The target is bacterial ribose 5-phosphate isomerase B, an enzyme that interconverts ribose 5-phosphate and ribulose 5-phosphate. The site is a largely acidic helix with a small patch of alanines, together with the surrounding loops and a nearby strand.

Target sequence: MGRVLIGNDHGAVELKQRIVRHLEKRGFTVVNRGVNSDDAVDYPDIAQDVCEEFLAARHAEEDSFDFAILACGTGIGVSISANKIHGIRCALPQNIFSARMAREHNDVNVLAFGGRVEYAEPVEAMLDAYIDSRPEGGRHANRVRKIMELEE

Starting design, a 66-residue minibinder: HSERERARREIRKELRETERALRHMRRMLERRRKQGSSGDNDDQIARIQRLIRGLEAKIEELRRLL

Modelled complex:
Amino acid sequence: MGRVLIGNDHGAVELKQRIVRHLEKRGFTVVNRGVNSDDAVDYPDIAQDVCEEFLAARHAEEDSFDFAILACGTGIGVSISANKIHGIRCALPQNIFSARMAREHNDVNVLAFGGRVEYAEPVEAMLDAYIDSRPEGGRHANRVRKIMELEE
Amino acid sequence: HSERERARREIRKELRETERALRHMRRMLERRRKQGSSGDNDDQIARIQRLIRGLEAKIEELRRLL
């Protein structure tokens, strides 16, 4: 069965709980590296821990994750933080279409969400669109390669 | 750039990424060890240790390809 790594700061505790329940219902094993309380934490530290464990498991080929999720108040801070980490392609989807395209066109490996954001479409539906999609090859794979070259 | 040099550049990039991950996992291990013993914490320590061993093996493999 698939595996998902999730982290959040105090601004997204309830959203993380919703996401975890949905993913478990979908049959995923979910590993939680976020917080379950209102105690303040620094979201860049959470983003780093999640992204580095995600990459470490992939490089070690040990109980790898299919993707990772980060959540903070708006999702913006964790998405910026994640994209500073070499090897990460993080999307901040706003609807089902952008969540699907994140997989199909950009082969995104981390999704970011905001716990205080009022989404027009449920986060659960956005997750399903991402999960049920596959990366496209061809010109999109070539563009992903160019994106990763920017880190050099 | 020759084909061989491009291949070596890609291996060096993966090596750097793997070494970064190893350093971070070692820092995480240190933090977890300071939290004391519990069933959940012991399980996380064991996972981190397994990841560290896997990363070390991968680094050795990559270095042999250079």

Every structure and binding outcome here is computed, and nothing is measured.

The binder meets the site with two helices. Its Ala21, Met25, Leu51 and Leu55 gather around target Ala56, Ala57 and Ala60, while its Arg31, Arg47, Arg50 and Lys58 form salt bridges with acidic side chains nearby. Each candidate is compared with its parent, the best design at that point, and substitutions always refer to the binder.

For Glu10Arg/Arg32His, predicted binding to the target is higher. Both positions lie in the first helix, and position 10 has no stable contact before or after. Arg32 sits near target Arg33, a pairing of like charges that histidine removes, and binder Lys13 now rests against target Glu152. Reduced repulsion may contribute, but the two effects cannot be separated. Both substitutions pass into the parent.

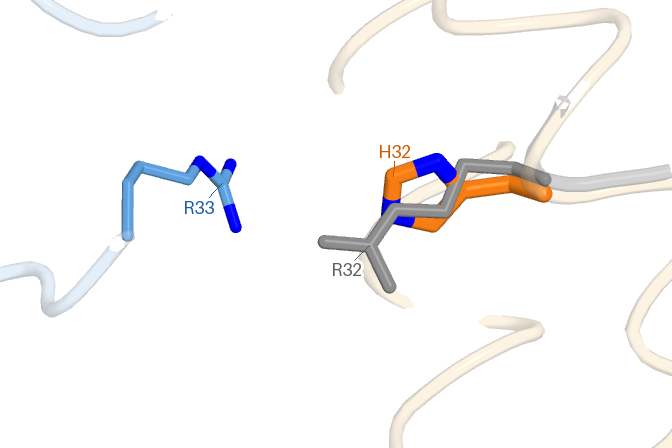
Arg32His beside target Arg33, with the old side chain gray, the new one orange and target residues blue. Each close-up shows one of several predicted models, with close polar atoms joined by dashes; only those that persist from model to model count as bonds in the text.

The modelled outcome of Leu51Arg for engagement of the target is a large loss. Leu51, in the second helix, lies against target Ala57. Arginine reaches both Ala56 and Ala57 but brings its charge near target Arg3, and binder Met25 loses contact with target Glu52. A long, charged side chain probably suits this nonpolar patch poorly.

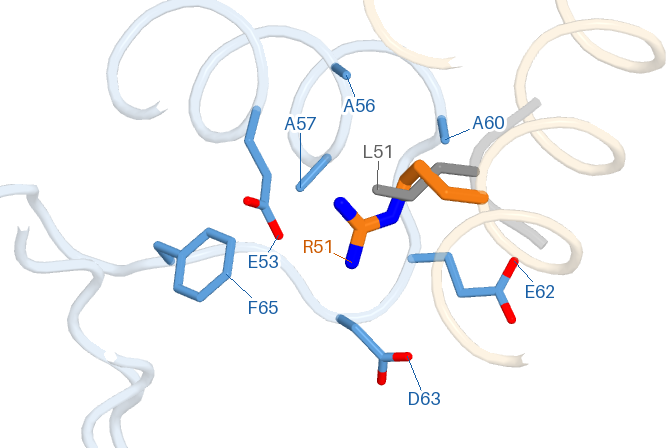
Leu51Arg with target Ala56, Ala57, Ala60 and their neighbours.

The Glu14Thr/Leu55Thr pair spares predicted affinity. Position 14 only grazes target His59 with either side chain. Leu55 covers target Ala56, His59 and Ala60, whereas the shorter threonine just brushes the alanines. New packing elsewhere, including binder Lys58 against target His59, may compensate. The parent stays as it is.

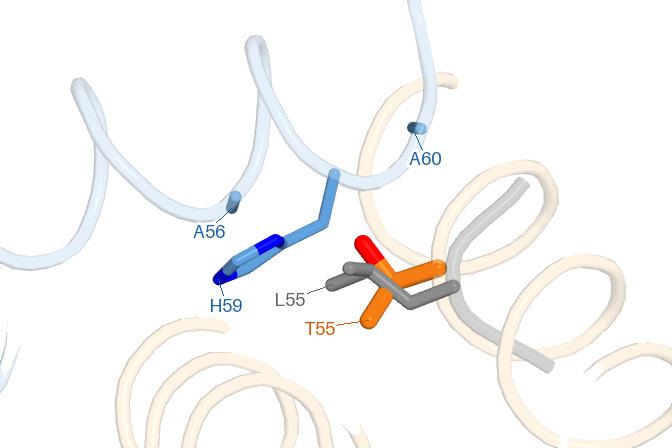
Leu55Thr opposite target Ala56, His59 and Ala60.

For Arg50Lys, computed binding is steady. Arginine forms a salt bridge from the second helix to target Asp63, and lysine pairs with both Glu62 and Asp63. Either positive side chain seems to serve this acidic loop, and the parent keeps arginine.

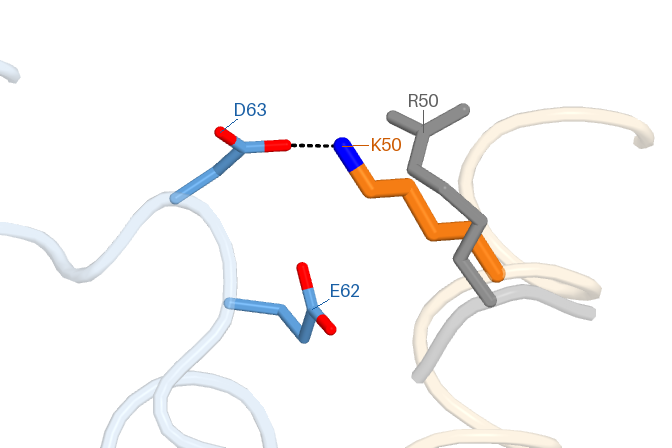
Arg50Lys beside target Glu62 and Asp63.

The predicted outcome of Glu17His/Arg50Asn is a loss. Histidine removes a negative charge near target Glu151 and settles against target His86, while asparagine gives up the salt bridge to target Asp63. The missing bridge is the likelier cost, although this candidate does not isolate it.

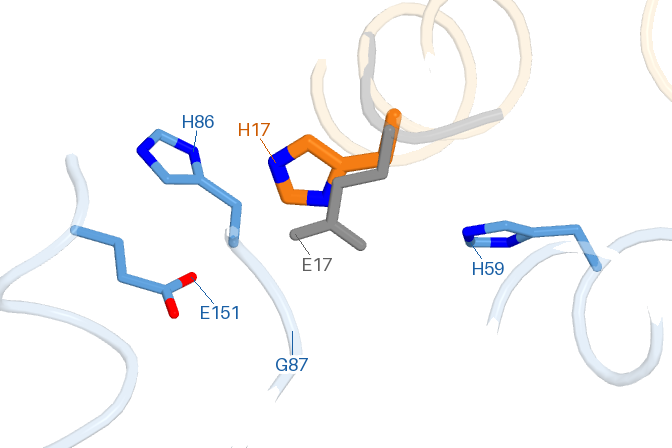
Glu17His among target His59, His86, Gly87 and Glu151.

The Gln35Arg substitution leaves modelled affinity about the same. Neither side chain holds a contact with the target, so extra positive charge here apparently has little to act on. It is not carried forward.

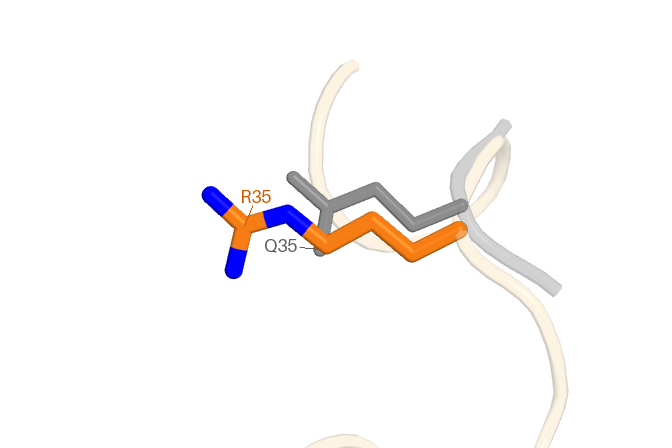
Gln35Arg, with no target residue near enough to draw.

For Arg47Val, expected binding holds level. Arg47 has mixed surroundings, bridging to target Glu53 while lying close to target Arg3 and Arg33. Valine only skims Arg33 and Glu53, so the lost attraction and the relieved repulsion may roughly cancel. The parent retains Arg47.

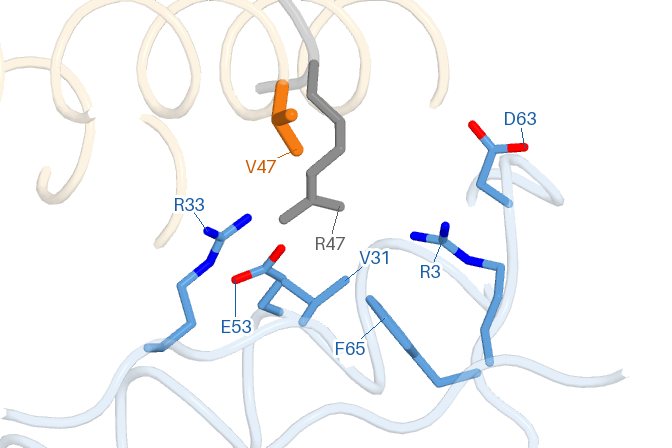
Arg47Val with nearby target residues, including Arg3, Arg33 and Glu53.

The computed result of Arg47Glu/Leu51Val is a steep drop in engagement. Glutamate forfeits the bridge to target Glu53 and makes only glancing contact with target Val31 and Arg33. Valine rests on target Ala56, where leucine rests on Ala57. Since losing that bridge is tolerated in Arg47Val, suspicion falls on the shortened side chain at 51, the new negative charge facing an acidic site, or both.

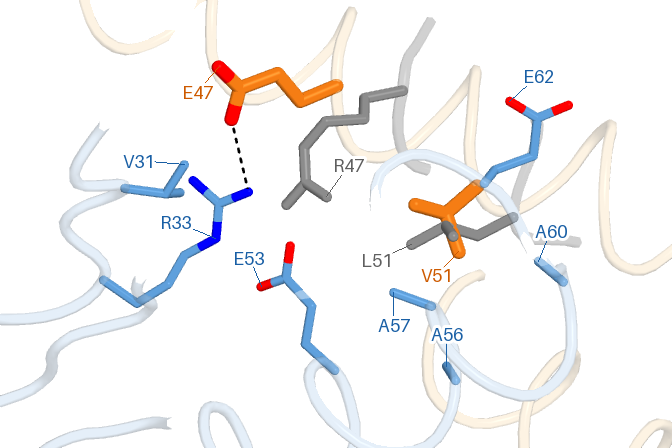
Arg47Glu/Leu51Val with target Val31, Arg33, Glu53, Ala56 and Ala57 among the residues shown.

The Arg20Tyr substitution preserves predicted affinity. In the parent, Arg20 lies against target Glu52 and His86, with a salt bridge to the former and a hydrogen bond to the latter's backbone. Tyrosine keeps only the packing on Glu52, while binder Arg47 gains a bridge to target Asp63. The polar contacts at 20 thus appear replaceable, but the candidate is not adopted.

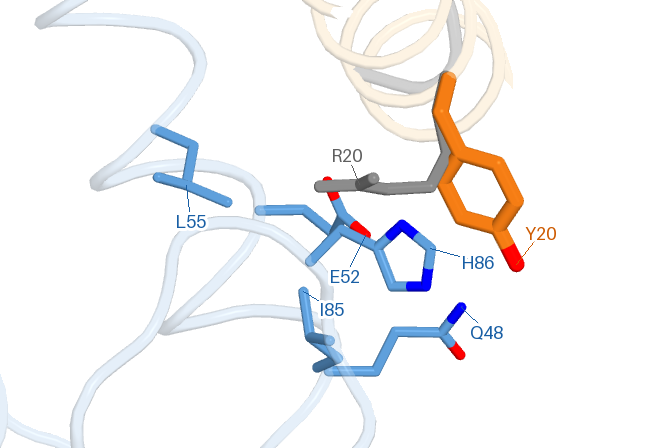
Arg20Tyr near target Glu52, His86 and surrounding residues.

For Leu51Ala, modelled binding is far lower. Alanine loses the contact with target Ala57 and finds no other, and binder Met25 again parts from target Glu52. With no charge introduced and no second substitution, the result suggests that leucine's nonpolar bulk is itself important.

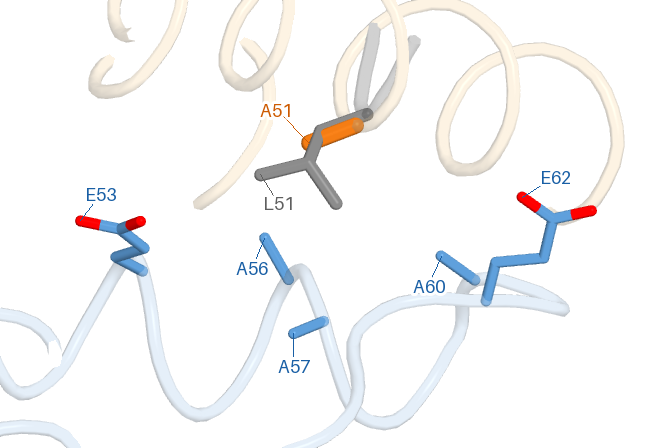
Leu51Ala facing target Glu53, Ala56, Ala57, Ala60 and Glu62.

The predicted outcome of Glu30Ala is essentially no change. This first-helix position has no lasting contact with the target as either residue, and the parent keeps glutamate.

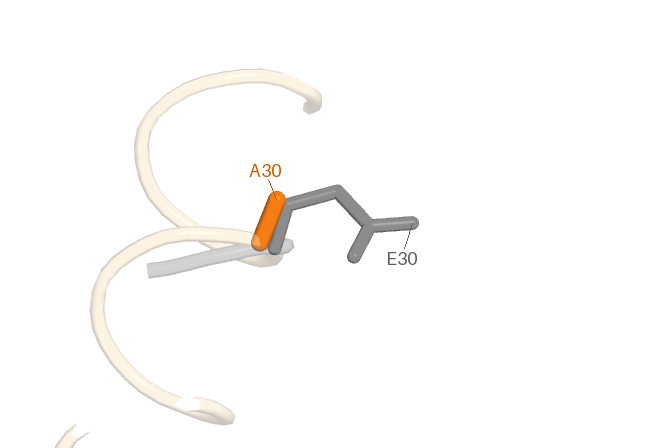
Glu30Ala, with no target residue within drawing range.

The Leu51Phe/Leu55Asp pair severely compromises computed affinity. The parent's two leucines cover the target's alanine patch, but this candidate cannot be placed reliably, so there are no new contacts to interpret. An aromatic ring may fit badly at 51, and aspartate may be costly to bury at 55. Either could be responsible.

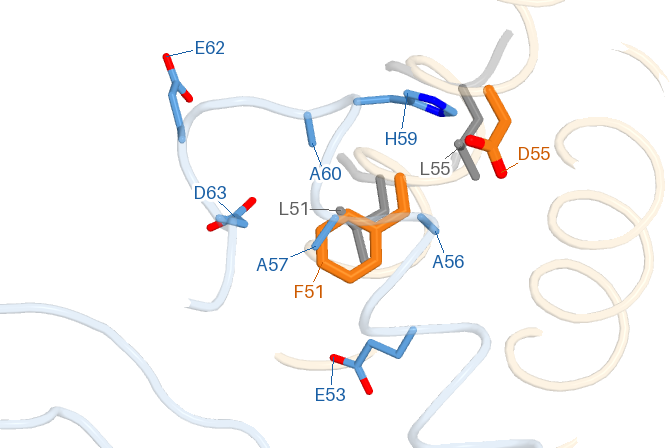
Leu51Phe/Leu55Asp with the target region around Ala56, Ala57, His59 and Ala60.

For Met25Arg/Arg31Tyr, predicted binding is much lower, and the binder adopts a different pose. Methionine's packing against the target helix around Ala56 gives way to arginine salt bridges with target Asp49 and Glu52. Position 31 loses its own bridge to Asp49, and tyrosine instead meets target Val35, Asp39 and Val41, hydrogen bonding to the Asp39 backbone. These new contacts apparently cannot replace the original arrangement.

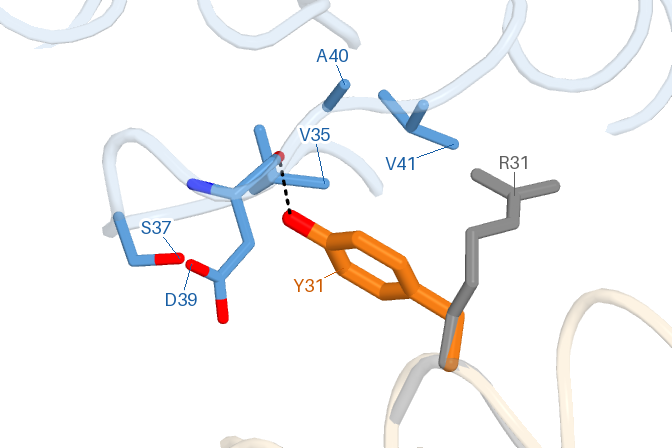
Arg31Tyr near target Val35, Asp39 and Val41, with the old binder laid onto the new pose.

The modelled outcome of His24Asn for engagement of the target is an improvement. His24, in the first helix, touches target Gln48 and Glu52 and hydrogen bonds to Asp49. The smaller asparagine keeps only the Glu52 contact. Elsewhere, binder Arg31 gains a bridge to target Glu52, binder Gln44 meets target Arg33, and binder Arg47 hydrogen bonds to the backbone of target Glu62. Binder Glu17 also leaves the like charge of target Glu151, though binder Lys13 and Arg20 lose some packing. The gain may come from how the whole binder settles. This candidate becomes the parent.

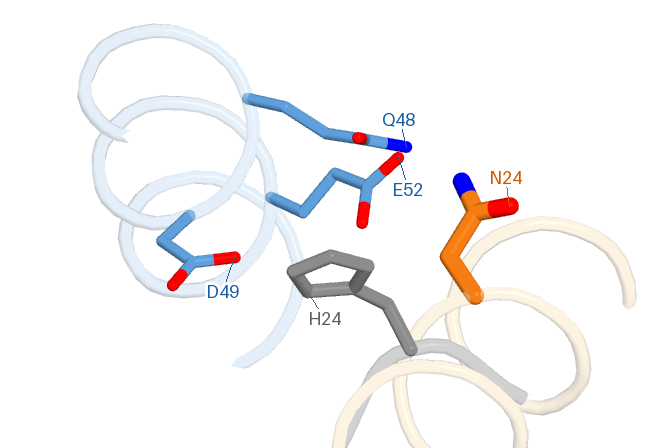
His24Asn beside target Gln48, Asp49 and Glu52.

The His32Arg/Leu55Asn pair reduces expected affinity. Position 32 only brushes target Asp49 either way. Asparagine trades leucine's packing on target Ala56, His59 and Ala60 for a hydrogen bond to the Ala56 backbone, and binder Arg31 loses its bridge to target Glu52. Greater polarity over the alanines is a plausible cost, but threonine is tolerated at 55 in an earlier parent, and the return of Arg32 may also matter.

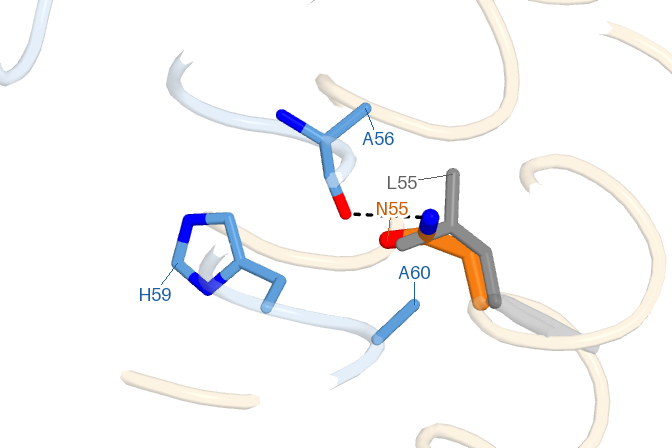
Leu55Asn opposite target Ala56, His59 and Ala60.

For Glu17His/Met25Arg, computed binding is sharply lower. In the parent, Glu17 leans on target His59, and Met25 on target Glu52 and Ala56. The candidate has no dependable pose, so contacts cannot explain the result. Both candidates carrying Arg25 fare very poorly, which points toward a need for methionine's packing, though neither changes it alone.

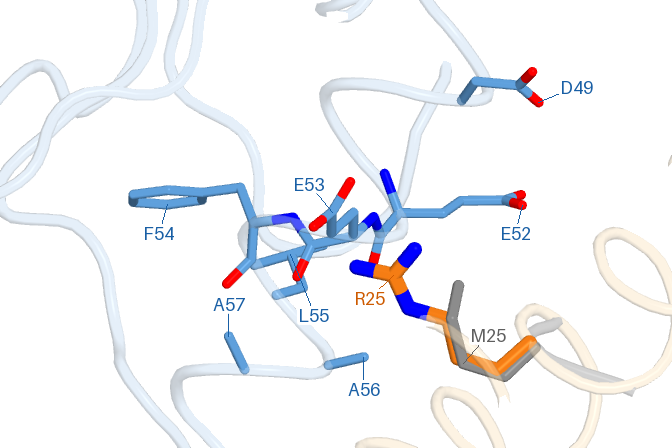
Met25Arg laid onto the parent's pose, near target Asp49, Glu52, Glu53 and Ala56.

The best design is the His24Asn candidate, which carries Glu10Arg/His24Asn/Arg32His in all. It has a confidently modelled interface and is predicted to bind far better than the start.

Final sequence: HSERERARRRIRKELRETERALRNMRRMLERHRKQGSSGDNDDQIARIQRLIRGLEAKIEELRRLL

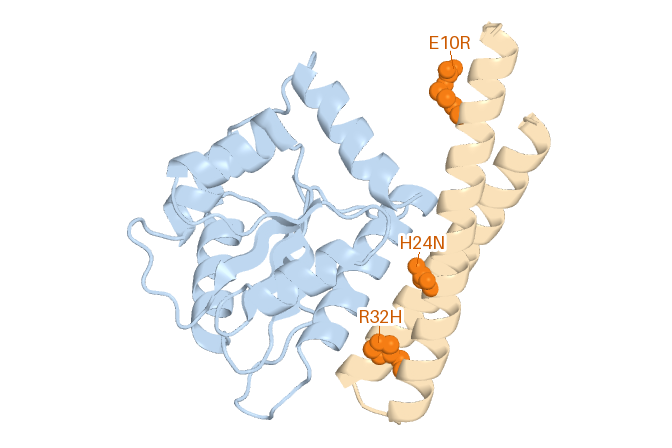
The final complex, with the target pale blue, the binder pale orange and side chains that differ from the start as orange spheres.

The predictions favour a nonpolar centre over target Ala56, Ala57 and Ala60, supplied by binder Ala21, Met25, Leu51 and Leu55. Leucine at 51 has the firmest support, since both alanine and arginine are very costly alone. Evidence for Met25 and Leu55 comes from paired substitutions, which argue against arginine at 25 and aspartate or asparagine at 55.

Around that centre, the favoured design sets positive side chains against target acids: binder Arg31 with Asp49 and Glu52, arginine or lysine at binder position 50 with Glu62 and Asp63, and binder Lys58 with Glu61. On the binder's first helix, asparagine is preferred to histidine at 24, and Arg10 and His32 are supported as a pair. Positions 20, 30, 35 and 47 each accept a replacement without benefit. Above all, the models advise against shrinking Leu51 or putting charge into the nonpolar centre, even where that offers new salt bridges.